Scientist: What stands out on this face of the replication restart protein PriB is an arginine on an exposed loop, positively charged and with a lysine right beside it. The binder is an antibody Fv, and I'll prefix its heavy chain H: and its light chain L:, while target residues get no prefix. Numbers simply count along each chain as shown.

Target: MNTLELSARVLECGAMRHTPAGLPALELLLVHESEVVEAGHPRRVELTISAVALGDLALLLADTPLGTEMQVQGFLAPARKDSVKVKLHLQQARRIAGSMGRDPLVG

Starting design: VH: QVQLVESGPGRVKPSQTLSLTCTVSGDSSSSGIIGWNWIRQPAGKELEWIGRIVDDGFKSYNPSLKSRVTISVDRSKNEFSLTLNSVTAADTAVYFCGRSSEYIPLAYWGQGTLVTVSS VL: AIQMTQSPSTLSASVGDRVTITCRASQDIDSSLAWYQQKPGKAPKLLIYDATKLQSGVPTRFSGSGSGTEFTLTISSLQPDDFASYYCQQYYRGYTFGRGTKVEIK

Structure prediction before any mutation:
């Protein structure tokens, strides 16, 4: 099983490109923030992850405003053949109601 | 392994339509998304990508040729084709078909076929 | 469209020489670059993809380096079979080939 679900905010939305085969590809940089319990202790999680959408999903997500909040589902795969670096390959993305572009968090 | 062979007329008259077919044979791996490309090379000149159709149906064309080009696939015959309208002498070239895949661009090429545009 | 500037256009070398060919992209293409070898009357043969990865069956004397806008193909010790034309190609958005480098016997 290789499935990842994440609530995230769009930090960057790249220009449309193509895979080597020629599918539309859209690069996104997503940021996730949550609080989780680990070993009985609450901890804050702040995560930035590279994501890619291919084909029809890439076309659907093109020009997504920065700061848009989304619920995403997908899987992890190598960024390139035989790479240890990974990307989140999006299979579904749903905009959370009422979300609009916002400034990134300033820490 | 995968083999590609171009076929079509060797000569086309100016203002007519050039039509080529690429026949795909051998072990056509079913893993991953495949792109079916056309490339040409005028004698002694640079390679020029014409366009591609992906298994998902997405088409991409070289902007300089887009208004004149159509690429299509016939999966029942393991073939894909090129149509180039309104040809001139500038379209005289060796035409190659090529296969791209999920991680690797043009790993497989046909042998090429010369098309001469002359009256 | 993404332009590829390849240099030199012609290179004279002897067997055993280290040969270096460069290619520059008009914009950042990350590592979406391939190198091909072509001999007269033949189709191009893929040597390198993803800027640095050797295609199956290609001798290890061929190597690629670079990312972003600047890329290099190196032949560490030129062999008689390596006298040919070489092309770079971006596949970041559509395909664009460099103009080629002809490697000739000195």
């Amino acid at each position: 099983m290789n499935t990842l679900e994440l609530s995230a905010r769009v930090l960057e939305c790249g220009a449309m490109r193509h895979t080597p085969a020629g599918l539309p590809a859209l690069e996104l940089l997503l940021v996730h923030e949550s609080e989780v319990v680990e070993a009985g202790h609450p901890r804050r999680v702040e995560l930035t992850i590279s994501a890619v959408a291919l084909g029809d999903l890439a076309l659907l997500l093109a020009d997504t405003p920065l700061g848009t909040e989304m619920q995403v589902q997908g899987f992890l795969a190598p960024a390139r053949k035989d790479s240890v670096k990974v990307k989140l390959h999006l299979q579904q993305a749903r905009r959370i109601a009422g979300s609009m572009g916002r400034d990134p968090l300033v820490g | 392994q995968v083999q590609l062979v171009e076929s079509g007329p060797g000569r086309v008259k100016p203002s007519q339509t050039l039509s080529l077919t690429c026949t795909v044979s051998g072990d056509s791996s079913s893993s991953g998304i495949i792109g079916w490309n056309w490339i040409r090379q005028p004698a002694g000149k640079e390679l020029e990508w014409i366009g591609r159709i992906v298994d998902d149906g997405f088409k991409s064309y070289n902007p300089s040729l887009k208004s004149r080009v159509t690429i299509s696939v016939d999966r029942s015959k393991n073939e894909f084709s090129l149509t180039l309208n309104s040809v001139t002498a500038a379209d005289t070239a060796v035409y190659f078909c090529g296969r791209s895949s999920e991680y690797i661009p043009l790993a497989y090429w046909g042998q090429g076929t010369l098309v001469t545009v002359s009256s | 469209a993404i332009q590829m500037t390849q240099s030199p256009s012609t290179l004279s070398a002897s067997v055993g020489d280290r040969v270096t060919i460069t290619c520059r992209a008009s914009q950042d293409i990350d590592s979406s670059l391939a190198w091909y070898q072509q001999k007269p009357g033949k189709a191009p043969k893929l040597l390198i993809y993803d800027a640095t990865k050797l295609q199956s069956g290609v001798p290890t004397r061929f190597s690629g380096s670079g990312s972003g806008t600047e890329f290099t193909l190196t032949i560490s010790s030129l062999q008689p079979d390596d006298f040919a034309s070489y092309y770079c190609q971006q596949y970041y958005r559509g395909y664009t080939f460099g103009r080629g480098t002809k490697v000739e016997i000195k």

How does the starting design meet that arginine?

Colleague: That is Arg80, and two light-chain acids, L:Asp30 and L:Asp50, form salt bridges with it. L:Lys53 hydrogen-bonds to the backbone of Lys81. The third light-chain loop runs along Arg17, His18 and Pro20. The heavy chain covers the greasier part: H:Ile33, H:Val54 and H:Phe58 pack around Leu23, and H:Ser100 and H:Ser101 hydrogen-bond near Ala21. These structures come from a model, and so does every verdict below: each is a forecast of how binding shifts, with no experiment behind it.

Scientist: The first mutant has three edits in the heavy chain: H:glycine 35 to methionine and H:phenylalanine 58 to histidine, in the first and second binding loops, and H:serine 101 to tryptophan in the third. How does it fare?

Colleague: It is predicted to be severely damaging. Before the edits, H:Phe58 packs on Leu23, Pro24, Gly55, Asp56 and Leu59, H:Ser101 shares a backbone hydrogen bond with Ala21, and H:Gly35 only grazes Ala21. Afterwards the model offers no trustworthy placement, so there are no new contacts to read. Two small residues become bulky and a greasy one becomes polar, any of which might hurt, but edits made together can't be blamed separately. The starting design remains the best design so far.

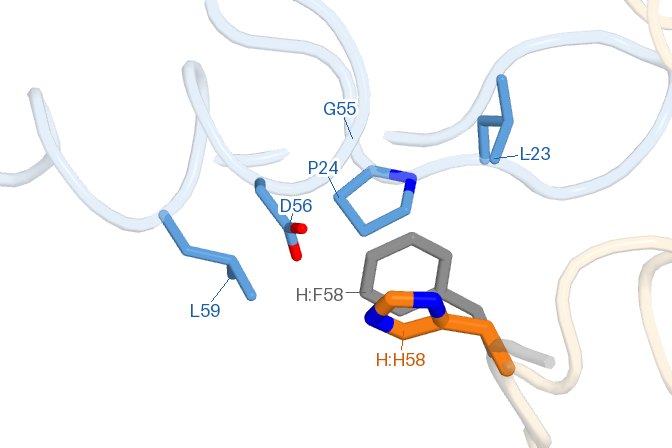
H:phenylalanine 58 to histidine laid onto the earlier design's pose, with the old side chain gray, the new one orange, and the target's Leu23, Pro24, Gly55, Asp56 and Leu59 blue. In every panel, a dashed line is a polar contact in that particular model; the discussion ignores those that don't recur across predictions.

Scientist: Next is a single edit near the end of the third heavy loop, H:proline 105 to valine. Both are greasy and similar in size. Does it matter?

Colleague: By the model, this mutant is far less likely to bind. That is surprising, because H:Pro105 has only a marginal contact with Pro20. With valine the predicted complex is too uncertain to interpret. Proline is the more rigid residue, so the loop's shape may depend on it, but the contacts themselves don't explain so large a loss. The edit is dropped.

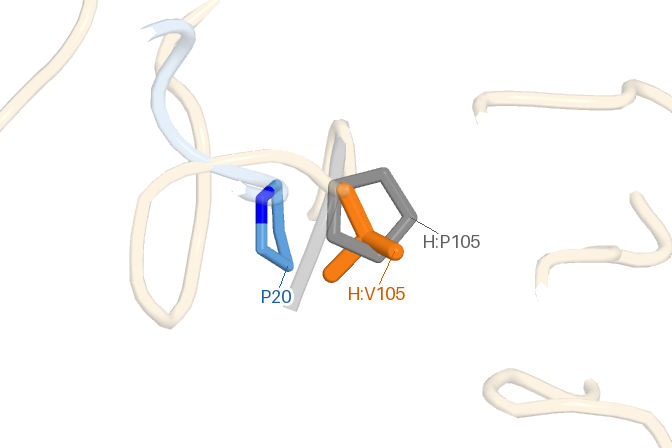
H:proline 105 to valine laid onto the earlier design's pose, with the target's Pro20.

Scientist: On the light chain, L:serine 31 to threonine, in the first loop. What does one extra methyl group do?

Colleague: It is predicted to be tolerated, with binding about the same. L:Ser31 sits at the edge of Arg80 and hardly contacts it, whereas L:Thr31 hydrogen-bonds to it. Arg80 is already held by two acids, so one more neutral partner may add little. The best design so far keeps serine.

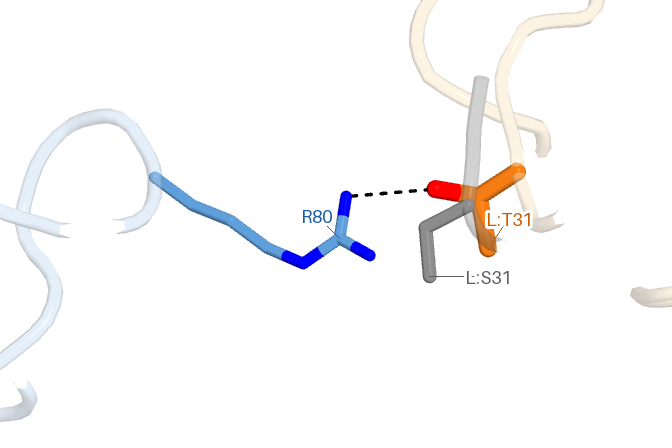
L:serine 31 to threonine, with the target's Arg80.

Scientist: Now H:glycine 35 to alanine by itself, the smallest side chain that could be added there. Is that acceptable?

Colleague: No, it is predicted to bind worse, though not as drastically as the triple mutant. H:Gly35 lies close to Ala21 with only a slight contact, and the alanine version has no reliable pose. The likely reading is that there is little spare room here, even for a methyl group. Glycine stays.

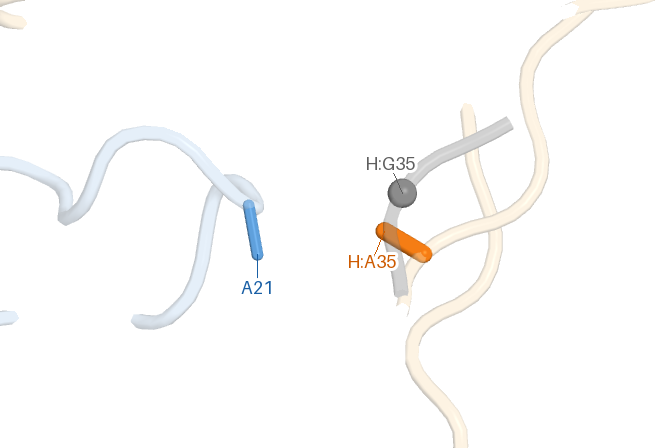
H:glycine 35 to alanine, with the target's Ala21.

Scientist: In the second heavy loop, H:arginine 52 to tyrosine exchanges a charged chain for an aromatic ring. What happens?

Colleague: This mutant is predicted to be advantageous, and it becomes the best design so far. Both side chains pack on Gly22, so the listed contact doesn't change. Elsewhere, H:Ile33 no longer packs on Ala21 and H:Ser100 loses its hydrogen bond to that residue's backbone. The contacts therefore don't account for the gain. A neutral ring may simply suit an uncharged glycine better than a charged chain does.

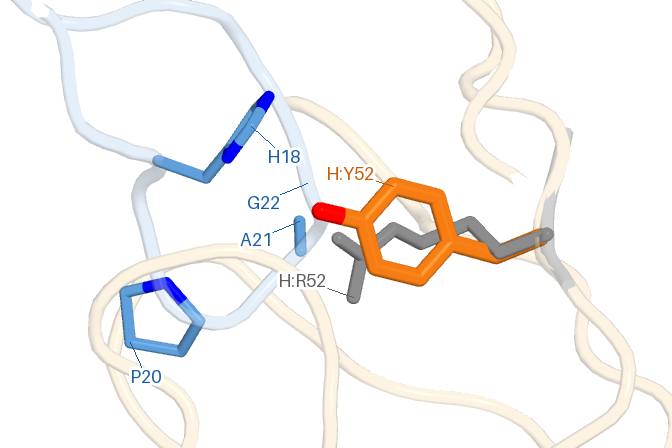
H:arginine 52 to tyrosine, with the target's His18, Pro20, Ala21 and Gly22.

Scientist: With H:Tyr52 in place, L:serine 31 to aspartate puts a negative charge in the first light loop. Does Arg80 reward it?

Colleague: Overall binding is predicted to be roughly unchanged. The chemistry works locally, since L:Asp31 forms a salt bridge with Arg80 where serine made little contact. H:Tyr52 also gains a hydrogen bond to the backbone of Gly22. Against that, H:Phe58 stops packing on Leu23, Gly55 and Asp56, and those losses may cancel the gains. The edit isn't carried forward at this point.

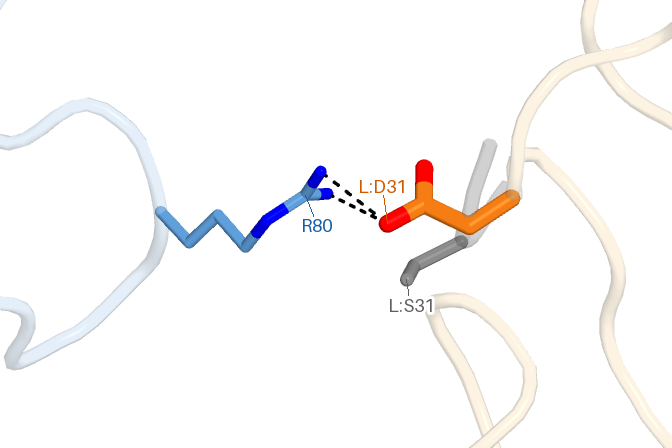
L:serine 31 to aspartate, with the target's Arg80.

Scientist: In the third heavy loop, H:serine 100 to tyrosine offers a much larger aromatic surface. Is there a use for it?

Colleague: Apparently not: the edit is predicted to be highly damaging. In the current best, H:Ser100 just touches Pro20 and Ala21, and the tyrosine version gives no dependable pose. A bulky ring probably can't fit where a small serine sits so close to the target. Serine is kept.

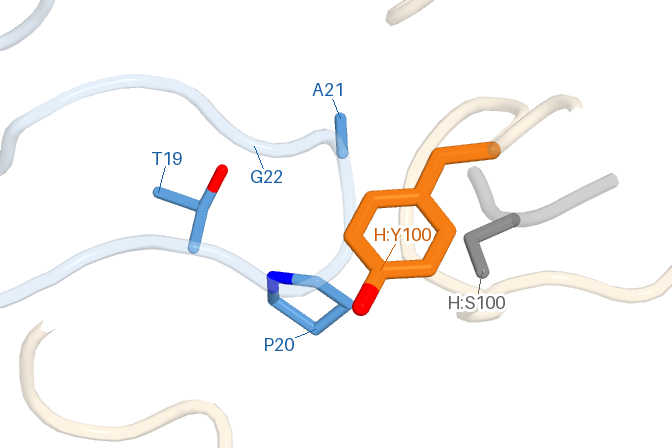
H:serine 100 to tyrosine, with the target's Thr19, Pro20, Ala21 and Gly22.

Scientist: The opposite kind of edit, in the same loop: H:tyrosine 103 to serine removes a ring. What is the cost?

Colleague: Almost none, by the model; binding is predicted to hold level. H:Tyr103 packs on Lys81, while H:Ser103 has only a faint contact with Pro20. The salt bridge between L:Asp50 and Arg80 disappears too. Those look like real losses, and the contacts don't say why they go unpunished. With no gain, the tyrosine stays in the best design so far.

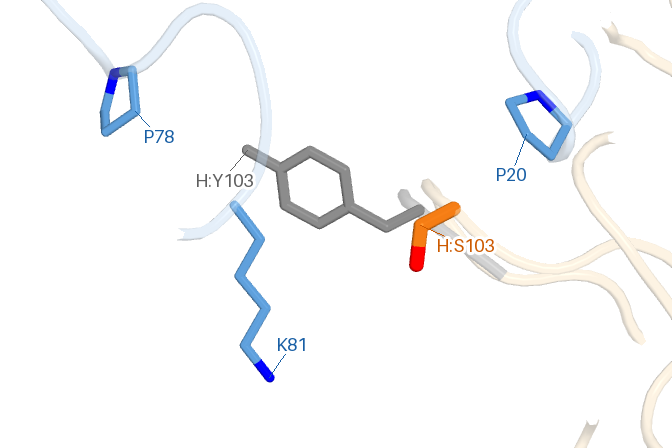
H:tyrosine 103 to serine, with the target's Pro20, Pro78 and Lys81.

Scientist: Next to the second light loop, in the framework, L:tyrosine 49 to arginine. Is a positive charge welcome there?

Colleague: It is predicted to bind much worse. L:Tyr49 lies lightly against Lys81, and L:Arg49 has no lasting contact with the target. Like charges repel, so an arginine facing a lysine is a plausible cause. H:Tyr52 gains a hydrogen bond to the backbone of Gly22, but that doesn't rescue the mutant. Tyrosine remains.

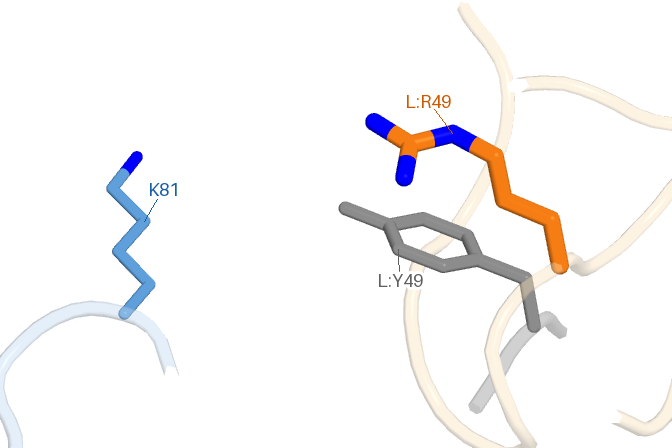
L:tyrosine 49 to arginine, with the target's Lys81.

Scientist: Then another arginine, this time in the third light loop: L:glycine 94 to arginine. Is it the same story?

Colleague: No, this one is predicted to be neutral. L:Gly94 uses its own backbone to hydrogen-bond to His18, and L:Arg94 does the same. Since the backbone makes the contact, the side chain may matter little. The edit brings no gain, so glycine stays.

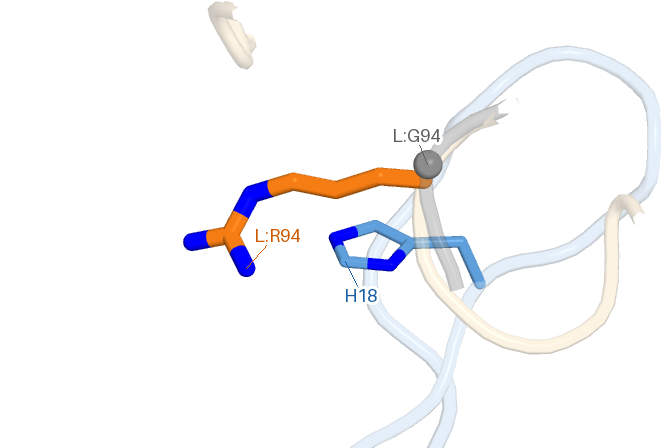
L:glycine 94 to arginine, with the target's His18.

Scientist: What about L:aspartate 30 to isoleucine, which turns an acid in the first light loop into a greasy residue?

Colleague: The model considers this mutant far less likely to bind. L:Asp30 forms a salt bridge with Arg80, which isoleucine, having no charge, cannot do. No credible pose comes back, so its new surroundings are unknown. Losing a negative charge beside a basic patch is the simplest explanation. The aspartate is retained.

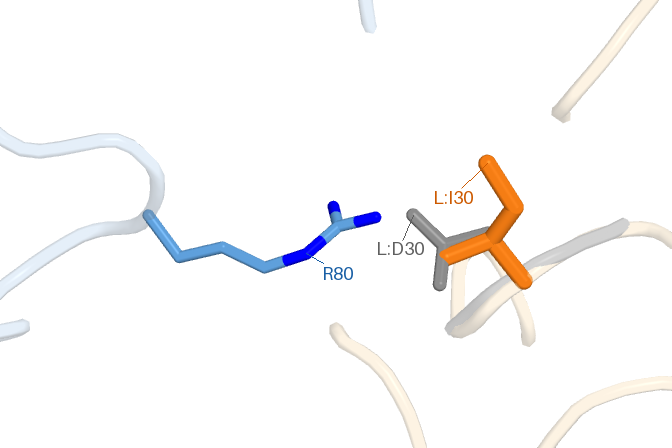
L:aspartate 30 to isoleucine laid onto the earlier design's pose, with the target's Arg80.

Scientist: Now a triple mutant: H:phenylalanine 58 to leucine, H:serine 101 to aspartate, and L:serine 31 to aspartate again. Do they work together?

Colleague: Together they are predicted to bind better, and all three enter the best design so far. H:Leu58 packs only on Pro24, a smaller footprint than phenylalanine had. H:Asp101 keeps the backbone hydrogen bond with Ala21, and L:Asp31 again forms its salt bridge with Arg80. Elsewhere, H:Tyr103 now hydrogen-bonds to the backbone of Pro78 and H:Pro105 packs on Pro20. L:Asp31 alone was neutral in the previous background, so the gain may come from the heavy-chain edits or from the combination. Nothing here separates them.

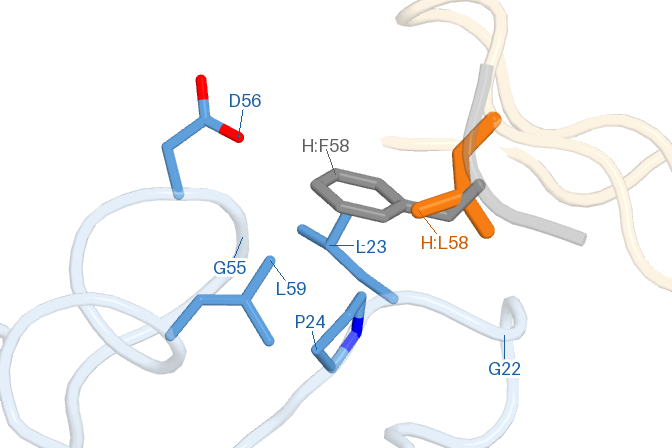
H:phenylalanine 58 to leucine, with the target's Gly22, Leu23, Pro24, Gly55, Asp56 and Leu59.

Scientist: On that new background, L:lysine 53 to leucine, in the second light loop, gives up a charge and a polar group. Is that a loss?

Colleague: It's a gain: the edit is predicted to be advantageous and is carried forward. L:Lys53 hydrogen-bonds to the backbone of Lys81, and that bond goes. L:Leu53 packs on Arg80 instead, and H:Tyr103 adds packing on Pro78. Removing a positive charge from beside Arg80 and Lys81 probably eases repulsion.

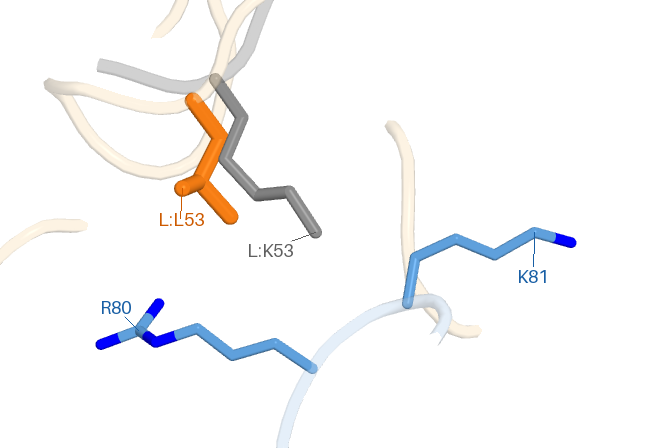
L:lysine 53 to leucine, with the target's Arg80 and Lys81.

Scientist: H:tyrosine 103 to serine comes round again, now in this improved design. Is it still harmless?

Colleague: Not any more; it is now predicted to be severely damaging. In this background H:Tyr103 hydrogen-bonds to the backbone of Pro78 and packs on Pro78, Arg80 and Lys81, whereas H:Ser103 has only a weak brush with Pro20. Other contacts go as well: H:Tyr52 with His18, H:Ile104 with Lys81, and L:Asp30 with Arg17. The tyrosine likely costs more to lose because it now does more. It stays.

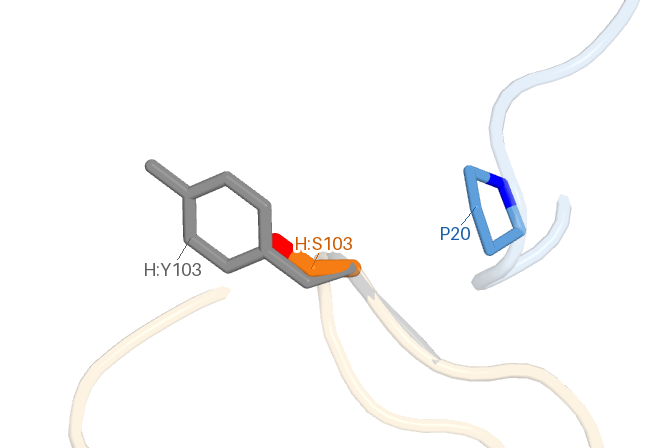
H:tyrosine 103 to serine, the old binder laid onto the new pose, with the target's Pro20.

Scientist: And L:tyrosine 49 to arginine, also repeated in this background?

Colleague: Again it is predicted to bind worse, though by less than before. L:Tyr49 now packs on Lys81, and L:Arg49 barely reaches it, which fits the earlier idea of repulsion. The hydrogen bond from H:Tyr52 to His18 and the salt bridge from L:Asp30 to Arg17 are lost, while H:Ser100 gains a hydrogen bond to the backbone of Pro20. The best design so far doesn't change.

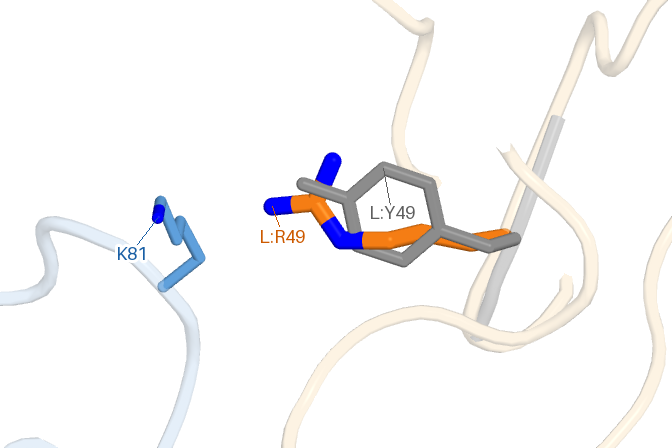
L:tyrosine 49 to arginine, with the target's Lys81.

Scientist: Back to the second heavy loop: H:leucine 58 to alanine trims the side chain further. Does it need the bulk?

Colleague: Seemingly not, as binding is predicted to stay about the same. H:Leu58 packs on Pro24, and H:Ala58 has no stable contact with the target. That one greasy contact, at least in this background, appears to contribute little. Leucine is kept because alanine offers no improvement.

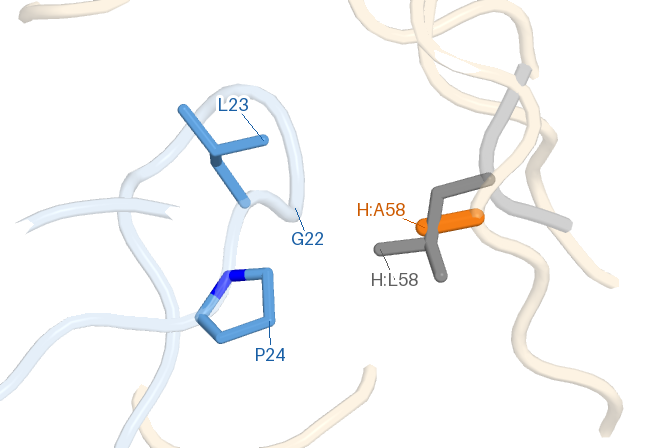
H:leucine 58 to alanine, with the target's Gly22, Leu23 and Pro24.

Scientist: And H:glycine 35 to arginine, a long charged chain in the first heavy loop?

Colleague: It is predicted to be profoundly damaging. H:Gly35 still only skims Ala21, and the arginine version yields no pose worth trusting. Lack of room is again the likely reason, as it was for alanine, and here a charge is added as well. Glycine stays.

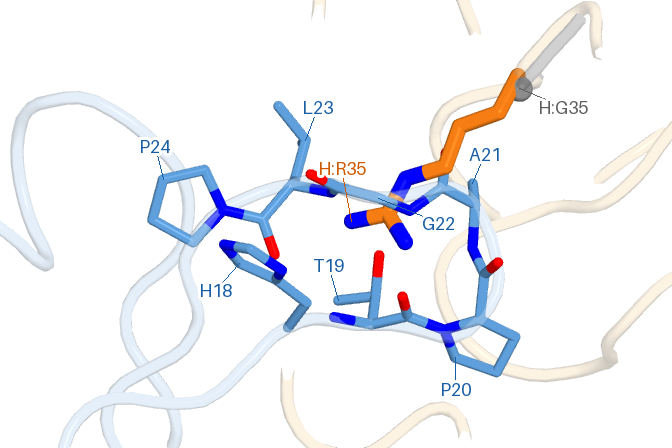
H:glycine 35 to arginine laid onto the earlier design's pose, with the target's His18, Thr19, Pro20, Ala21, Gly22, Leu23 and Pro24.

Scientist: So which design comes out on top, and what does it carry?

Colleague: The best overall is the one with H:Tyr52, H:Leu58, H:Asp101, L:Asp31 and L:Leu53, and it is predicted to bind far better than the starting design.

Final design: VH: QVQLVESGPGRVKPSQTLSLTCTVSGDSSSSGIIGWNWIRQPAGKELEWIGYIVDDGLKSYNPSLKSRVTISVDRSKNEFSLTLNSVTAADTAVYFCGRSDEYIPLAYWGQGTLVTVSS VL: AIQMTQSPSTLSASVGDRVTITCRASQDIDDSLAWYQQKPGKAPKLLIYDATLLQSGVPTRFSGSGSGTEFTLTISSLQPDDFASYYCQQYYRGYTFGRGTKVEIK

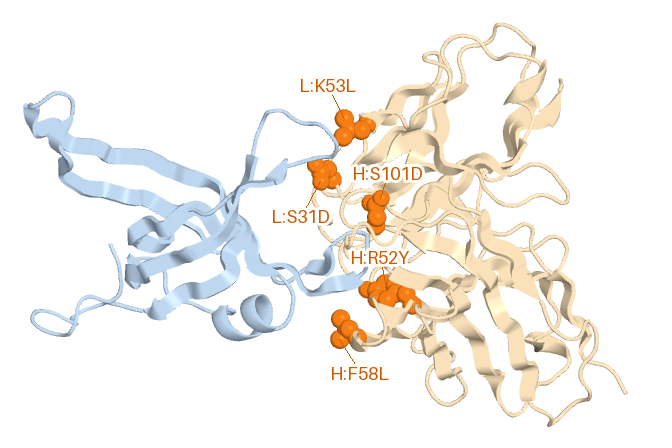
The whole final complex, with the target pale blue, the binder pale orange, and the side chains that differ from the start as orange spheres.

Scientist: What, then, does this target want from a binder?

Colleague: The predictions favor negative charge facing the basic patch. In the final model L:Asp31 and L:Asp50 hold Arg80, while L:Asp30 reaches Arg17, despite lying near the like-charged Glu27. L:Asp30 is the acid shown to matter, at least against isoleucine; L:Asp31 was neutral when tested alone.

Around Arg80 and Lys81, they also favor neutral side chains that can pack: tyrosine at L:49, leucine rather than lysine at L:53, and tyrosine at H:103, whose value depends on the rest of the design. Arginine at L:49 is best avoided, yet at L:94, where the backbone makes the contact, it is tolerated.

Near Ala21 and Gly22, keep glycine at H:35, since every replacement tried there did worse, and keep serine rather than tyrosine at H:100. Tyrosine beats arginine at H:52, and proline beats valine at H:105, though the contacts explain neither well. H:58 is forgiving between leucine and alanine. The merit of aspartate at H:101 remains open, because it was only tried alongside other edits.